Designing a minibinder against glycine cleavage system H protein 2

How do you grip a surface where acidic side chains sit right beside greasy ones? Charged groups need partners or water, while nonpolar groups favor burial, and a binder has to accommodate both in a small space. That is the problem at this largely strand-built site on the eukaryotic glycine cleavage system H protein 2, mitochondrial-like isoform X1. All structures and binding effects here are computed, not measured.

Target: MLLNLNFCVLKDLKYADTHEWVKVEGDSATIGITDHAQDHLGDVVYVELPEVGATVSQGKNFGAVESVKATSDINAPVSGEILQVNDELSEKPGFVNGSPYEKGWIIKVKISDPSELNSLMDDEKYKKFCEEEGKH

Starting binder: SLEILRRIYREAEELAREFQARFRGVEYREFLRRRGFSAEELREIYQFKYGIKKIMRKVEAAGRGSPEVVRRILRELEELKRRAEIAFRLLD

Predicted complex (target, then binder):
Amino acid sequence: MLLNLNFCVLKDLKYADTHEWVKVEGDSATIGITDHAQDHLGDVVYVELPEVGATVSQGKNFGAVESVKATSDINAPVSGEILQVNDELSEKPGFVNGSPYEKGWIIKVKISDPSELNSLMDDEKYKKFCEEEGKH
Amino acid sequence: SLEILRRIYREAEELAREFQARFRGVEYREFLRRRGFSAEELREIYQFKYGIKKIMRKVEAAGRGSPEVVRRILRELEELKRRAEIAFRLLD
Repeated sequence: MLLNLNFCVLKDLKYADTHEWVKVEGDSATIGITDHAQDHLGDVVYVELPEVGATVSQGKNFGAVESVKATSDINAPVSGEILQVNDELSEKPGFVNGSPYEKGWIIKVKISDPSELNSLMDDEKYKKFCEEEGKH
Repeated sequence: SLEILRRIYREAEELAREFQARFRGVEYREFLRRRGFSAEELREIYQFKYGIKKIMRKVEAAGRGSPEVVRRILRELEELKRRAEIAFRLLD
């Protein structure tokens, strides 16, 4: 359902201002890019994936998304150690477009600093952020 | 050792130069769009592009590097060189 938006924003996720989403499950998190991000990128043709066991740091890129029209860094919304990488994206990068919150997840991490979650936006703040960004 | 890491870096730099030269000064996405590659072909080309980046990052992060780390990076370089043959054939 579109409530004055051209993209979906899910309740109960956290969001970075670089358009990554975070689903917290205990001391771990699943990370991907939002419906807003994939919509602005267009058809995704390649996802640069990190390795399991690598460390990511809040605000630092850990990968990239290549589309037919643009490249976007994927920045870590929280710091942690990578537990799992979505290897399906090597063969099916279009999951980022068609299923950004479900099949299009990118990494799962063990969160190393839970206080970093306090700097992320909830769904309502993220919606407002996207509306303000679009005015420019 | 540092000697092996320096060799790995030089070889990755050479692959990067050869890759970039294939675009003849055209921006790479425009070059690839004009050629009309399949999804599988694009995946091979991008895997190679980002494979070069990954090797260079790993060498920079290794510092002196333990023998185990150096051996792992060297193995990755040799795999990248095999992928280079596929990528260059597609771009030629």

The 92-residue binder faces the target mainly through its third helix, with help from its second. Edits always refer to the binder, and target residues are labelled as such. Each round is compared with the working design, initially the starting sequence.

Round 1 combines R43L, K53E and R57K. R43 forms a salt bridge with target E91, while K53 and R57 pair with target E48. Predicted binding falls sharply, and no reliable pose emerges. An acid facing target E48 is a plausible cause, though the three edits cannot be separated.

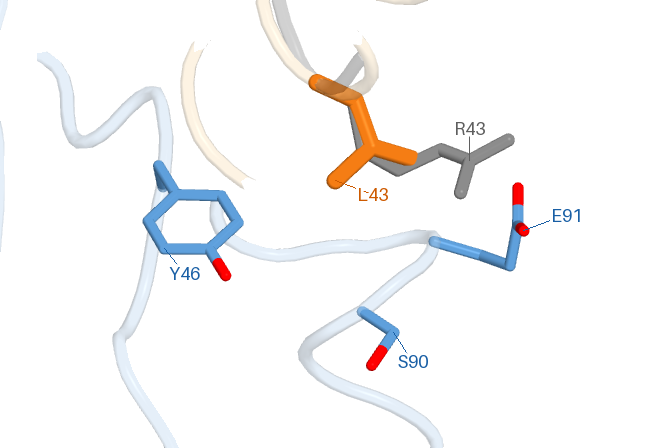
R43L overlaid on the earlier pose near target Y46, S90 and E91, with the old side chain gray, the new one orange and target residues blue. In every panel, a dashed line is a polar contact in that particular model; the description keeps to bonds found in a majority of the models.

Round 2 tries Y28F, R43L and S66D. Y28 lies against target E66 and hydrogen bonds to it and to target T71, R43 pairs with target E91, and binder S66 sits in a loop without a lasting contact. The set is predicted to diminish binding. F28 and D66 hold nothing steadily, L43 only grazes the target, and K49 loses its bridge to target E66. New hydrogen bonds from R29 and binder Y46 apparently fail to make up for the lost polar contacts.

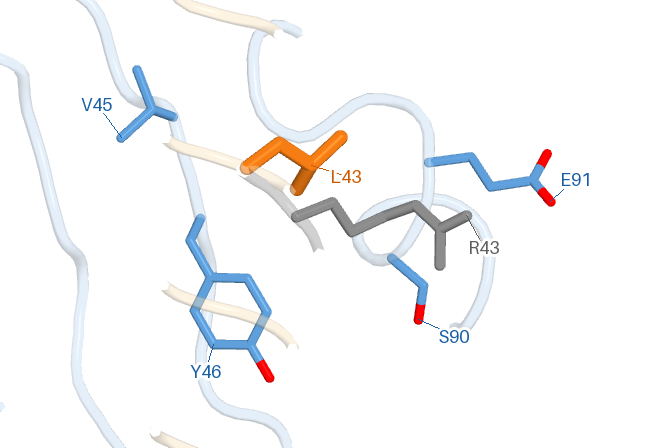
R43L beside target V45, Y46, S90 and E91.

In round 3 the edits are L42I and K58E. L42 rests on target V45, and K58 bridges to target E51. Predicted binding is essentially unchanged, so the working design stays. I42 still covers the valine, E58 has no stable partner, and K53 loses its bridge to target E48. Those particular bridges therefore seem dispensable in this setting.

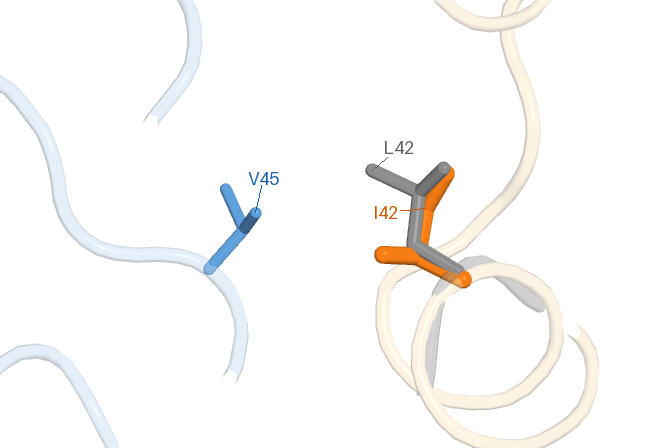
L42I next to target V45.

Round 4 introduces K49D and K53D, replacing lysines that pair with target E66 and E48, respectively. The pair is predicted to diminish binding severely. No convincing pose remains, probably because each attraction has become a repulsion between carboxylates.

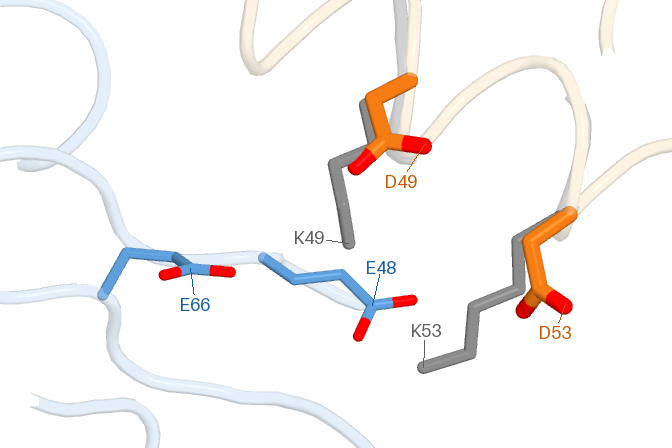
K53D and K49D overlaid on the earlier pose, with target E48 and E66.

Round 5 makes R29D, Q47F and Y50H. R29 bridges to target E66, lies along target K69 and A70, and hydrogen bonds to target T71. Q47 touches target Y46. Y50 spreads across target Y46, E48, A64 and E66, donating a hydrogen bond to that last glutamate. A large loss of binding is predicted, with no trustworthy placement. Reversing a charge near target E66 and shrinking the central ring could each be responsible.

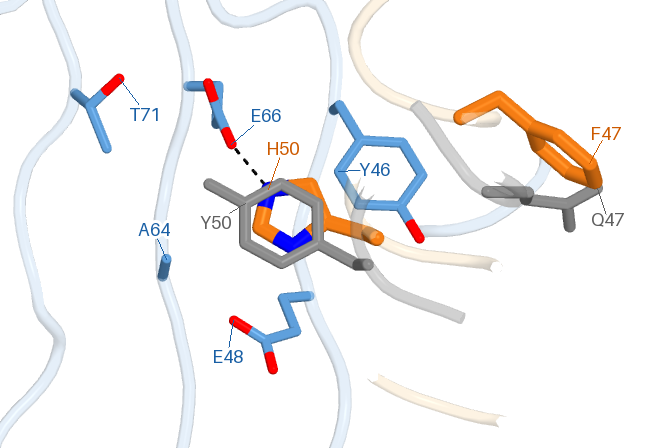
Y50H and Q47F with target Y46, E48, A64, E66 and T71.

Round 6 pairs R29Y with K54R. R29 links target E66 to the stretch from K69 to T71, whereas K54 only brushes target E51. These edits are predicted to diminish binding greatly, and the docking becomes uncertain. Since lysine to arginine preserves charge at a marginal contact, the likelier culprit is the tyrosine, which cannot form a salt bridge.

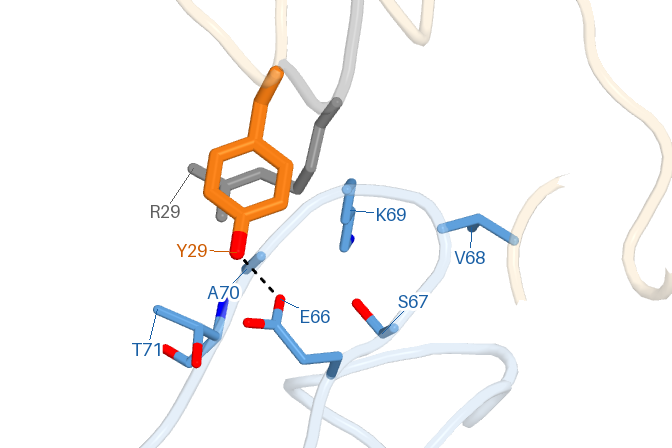
R29Y alongside target residues E66 through T71.

Next, round 7 tests R43V and Y46W. R43 is the partner of target E91, and binder Y46 nestles against target V45, Y46 and E66. Computed binding drops steeply, leaving no dependable pose. The larger indole may not fit, although valine also removes a salt bridge and is a poor helix former.

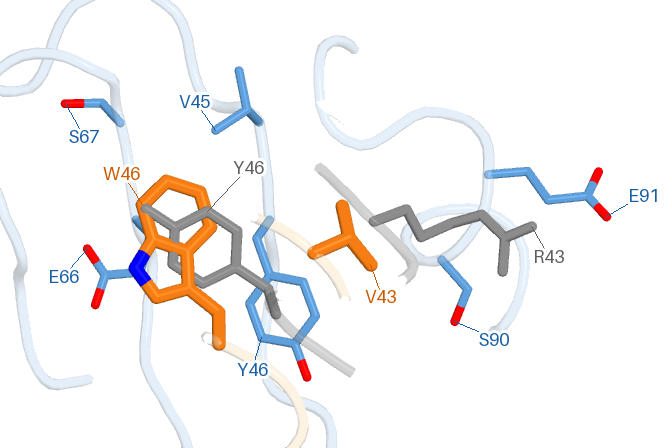
Y46W and R43V among target V45, Y46, E66, S67, S90 and E91.

K53V and R57K make up round 8, altering both partners of target E48. The prediction is for heavily diminished binding, without a settled pose. Removing one positive charge and shortening the other may leave that glutamate poorly compensated.

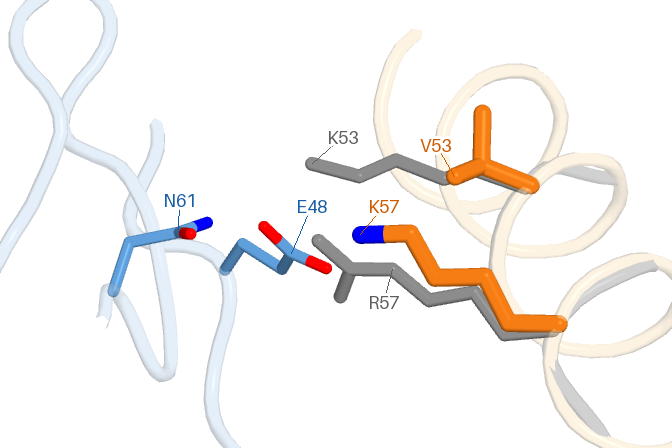
R57K and K53V overlaid on the earlier pose, near target E48 and N61.

Round 9 uses R29K and E76D. R29 engages target E66 and K69 through T71, while E76 sits near the like charge of target E51. Together they are predicted to diminish binding. K29 keeps the salt bridge and reaches the backbone of target S67 and A70, and D76 is clear of the target. However, Y28 no longer rests on target E66, and R43 lets go of target E91. Those indirect losses may outweigh the local gains.

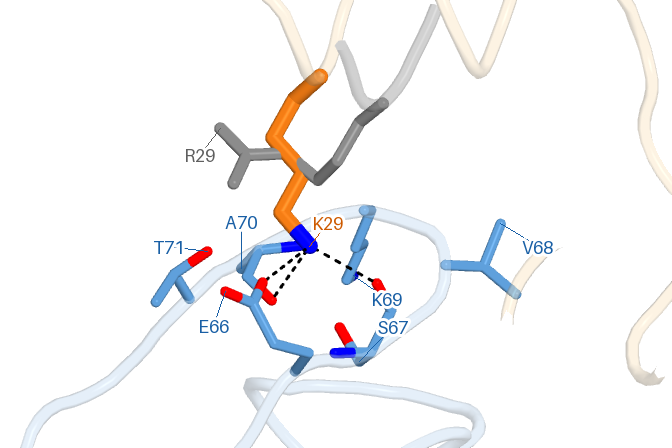
R29K with target E66, S67, V68, K69, A70 and T71.

Round 10 brings E40D and Q47E. E40 is near the similarly charged target E91, and Q47 leans on target Y46. This combination is predicted to boost binding and becomes the working design. D40 remains near target E91 and E47 still leans on the tyrosine, so these contacts do not explain the gain.

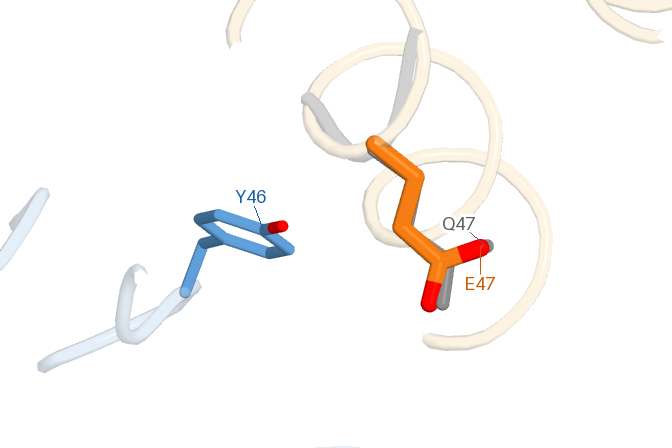
Q47E against target Y46.

With those edits in place, round 11 adds Y46K and K54H. Binder Y46 covers target V45, Y46 and E66, and K54 now bridges to target E51. The variant is predicted to diminish binding drastically and has no credible pose. Lysine might seem a natural partner for target E66, but it probably cannot replace a ring on the neighboring nonpolar surface. Mostly neutral histidine may also cost the bridge from position 54.

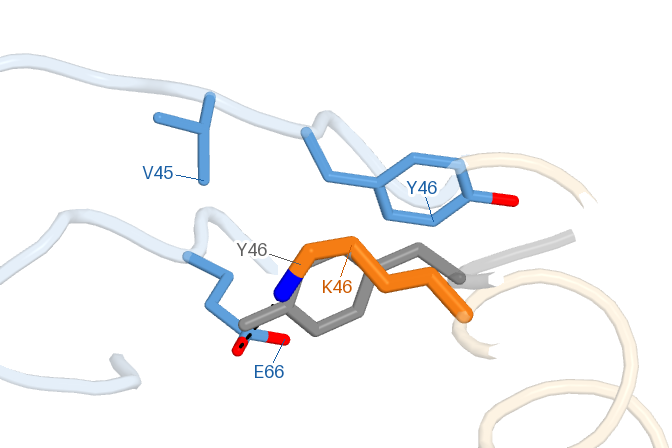
Y46K facing target V45, Y46 and E66.

Round 12 changes two rings with Y46F and Y50W. Both binder tyrosines touch target Y46 and E66, with position 46 also covering target V45 and position 50 covering target E48 and A64. Binding is predicted to suffer badly, and no clear pose is found. Phenylalanine merely drops a hydroxyl, while tryptophan changes both bulk and hydrogen bond geometry, making it the stronger suspect.

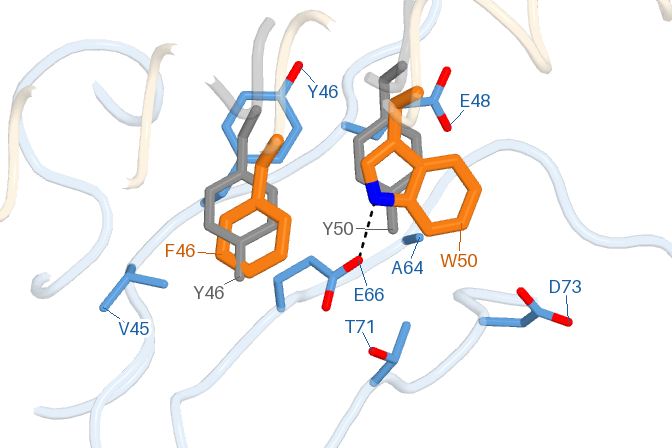
Y50W and Y46F with target V45, Y46, E48, A64, E66, T71 and D73.

Round 13 combines A39H, Y46F and R83K. Neither A39 nor R83 has a persistent contact, while binder Y46 sits on target V45, Y46 and E66. The trio is predicted to boost binding, and all three edits enter the working design. H39 reaches target V45, F46 keeps the tyrosine's packing, and K83 stays off the interface. L42 now meets target V68, and R29 hydrogen bonds to the backbone of target S67 and V68. Y28 and R29 give up their bonds to target T71, and Y28 its packing on target E66. Better coverage of the valines may explain the gain, though no edit can claim it alone. Evidently F46 can be tolerated, which points further toward W50 in round 12.

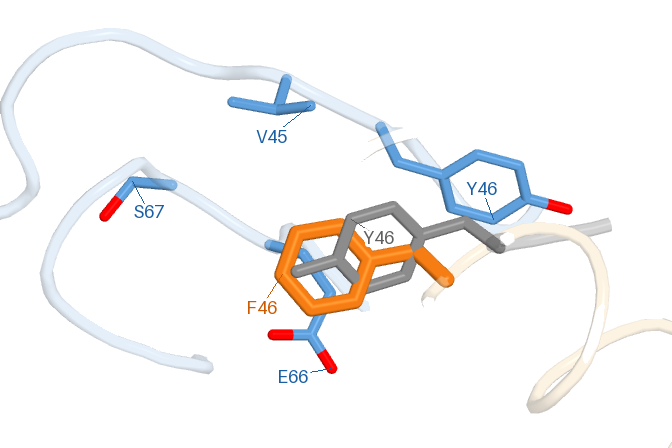
Y46F with target V45, Y46, E66 and S67.

Round 14 applies R29K and R57K. R29 holds target E66, the S67 and V68 backbone, and A70, while R57 pairs with target E48. Despite conserving charge, the swaps are predicted to diminish binding. K29 retains its bridge with rearranged backbone bonds, but K57 loses steady contact. Arginine's longer reach and broader hydrogen bonding group may matter at 57.

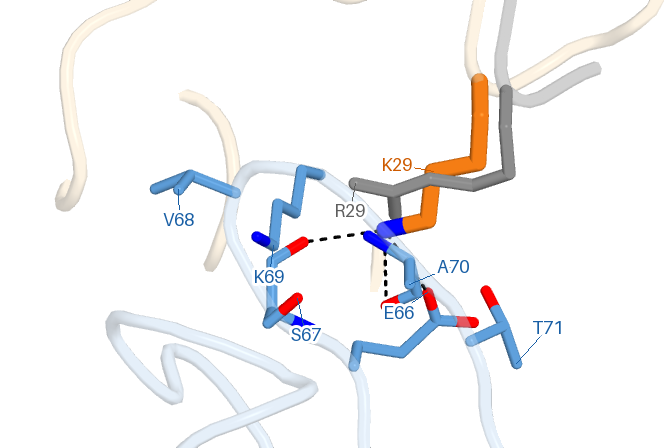
R29K near target residues E66 through T71.

Round 15 consists of Y28F, R43E and K54D. Y28 hydrogen bonds to target E66. By now R43 only skims target V45, S90 and E91, and K54 skims target E51. A steep decline in binding is predicted, with no reliable docking. Besides the missing hydroxyl, the new acids may repel target E91 and E51, since charge acts even without close contact.

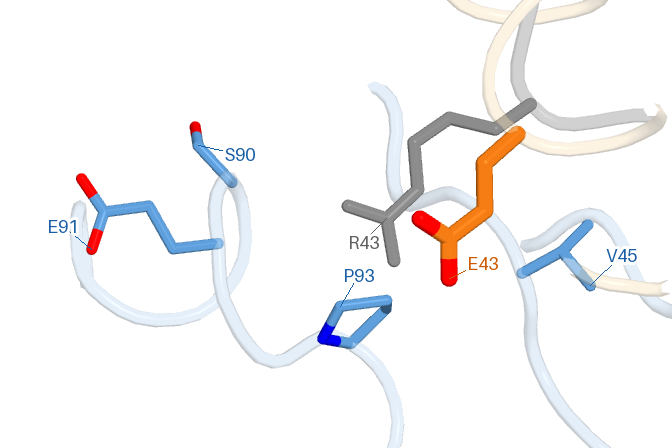
R43E near target V45, S90, E91 and P93.

In round 16, Y28F accompanies Y50A. Both tyrosines hydrogen bond to target E66, and Y50 also lies across target Y46, E48 and A64. This is predicted to diminish binding profoundly, and the pose is unresolved. Y28F still allowed a pose in round 2, so stripping away the broad ring at 50 probably does much of the damage.

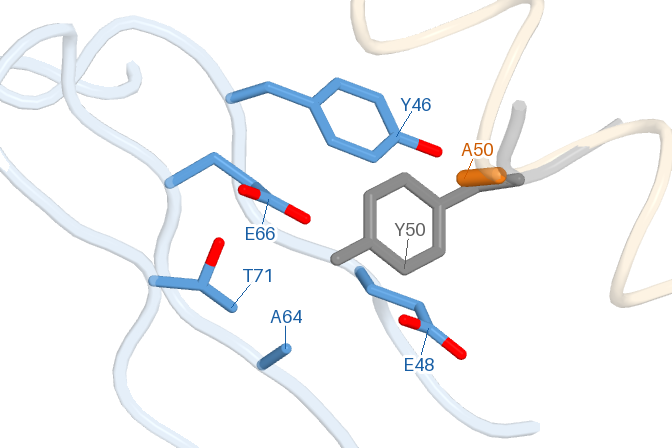
Y50A with target Y46, E48, A64, E66 and T71.

Round 17 makes H39A and K49L. H39 rests on target V45, and K49 bridges to target E66. Predicted binding is far weaker. A39 scarcely reaches target V45 and V68, and L49 finds no lasting partner. Lost packing and lost charge pairing could both contribute.

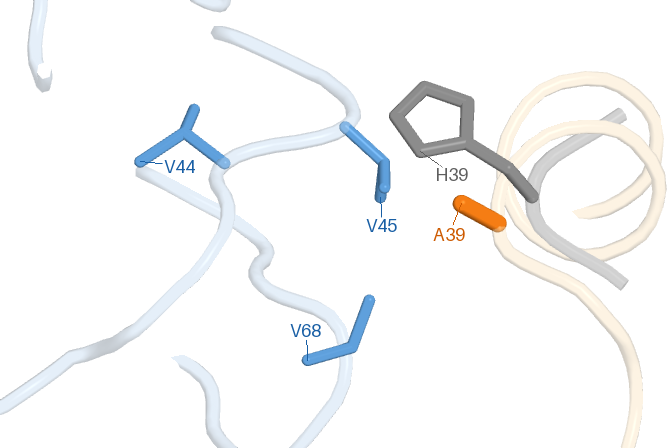
H39A beside target V44, V45 and V68.

The best design overall comes from round 13. It carries A39H, E40D, Y46F, Q47E and R83K, and has a confidently modelled interface with much better predicted binding than the start.

Final binder: SLEILRRIYREAEELAREFQARFRGVEYREFLRRRGFSHDELREIFEFKYGIKKIMRKVEAAGRGSPEVVRRILRELEELKRKAEIAFRLLD

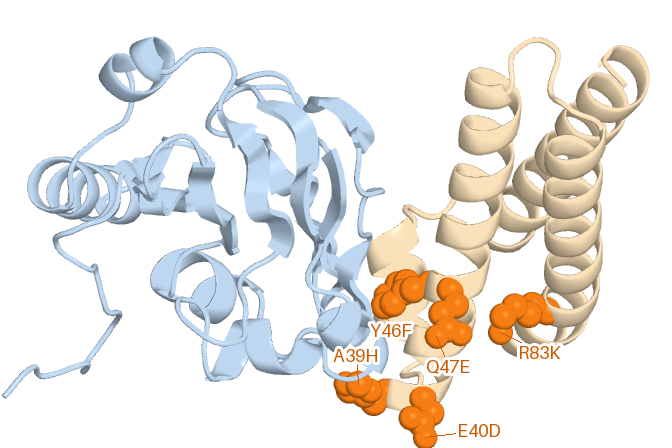
The final complex, with the target pale blue, the binder pale orange and side chains that differ from the start as orange spheres.

So what does this target want? The predictions favor a compact aromatic core flanked by positive charges. Target E66 is the hub, met by salt bridges from binder R29 and K49 and hydrogen bonds from Y28 and Y50. Target E48 is served by binder K53 and R57, with arginine apparently preferable to lysine at both 29 and 57. In the core, the models favor tyrosine at binder position 50 and phenylalanine or tyrosine at 46, while H39 covers target V45, L42 covers target V68 and E47 rests on target Y46.

The predictions argue against tryptophan at binder positions 46 or 50, losing either ring, removing the hydroxyl at 28, or placing acids at 29, 43, 49, 53 or 54. Acids are accommodated at 40, 47 and 58, so where a charge sits seems to matter more than net charge. Because every round changes several residues, these preferences remain inferences from combinations.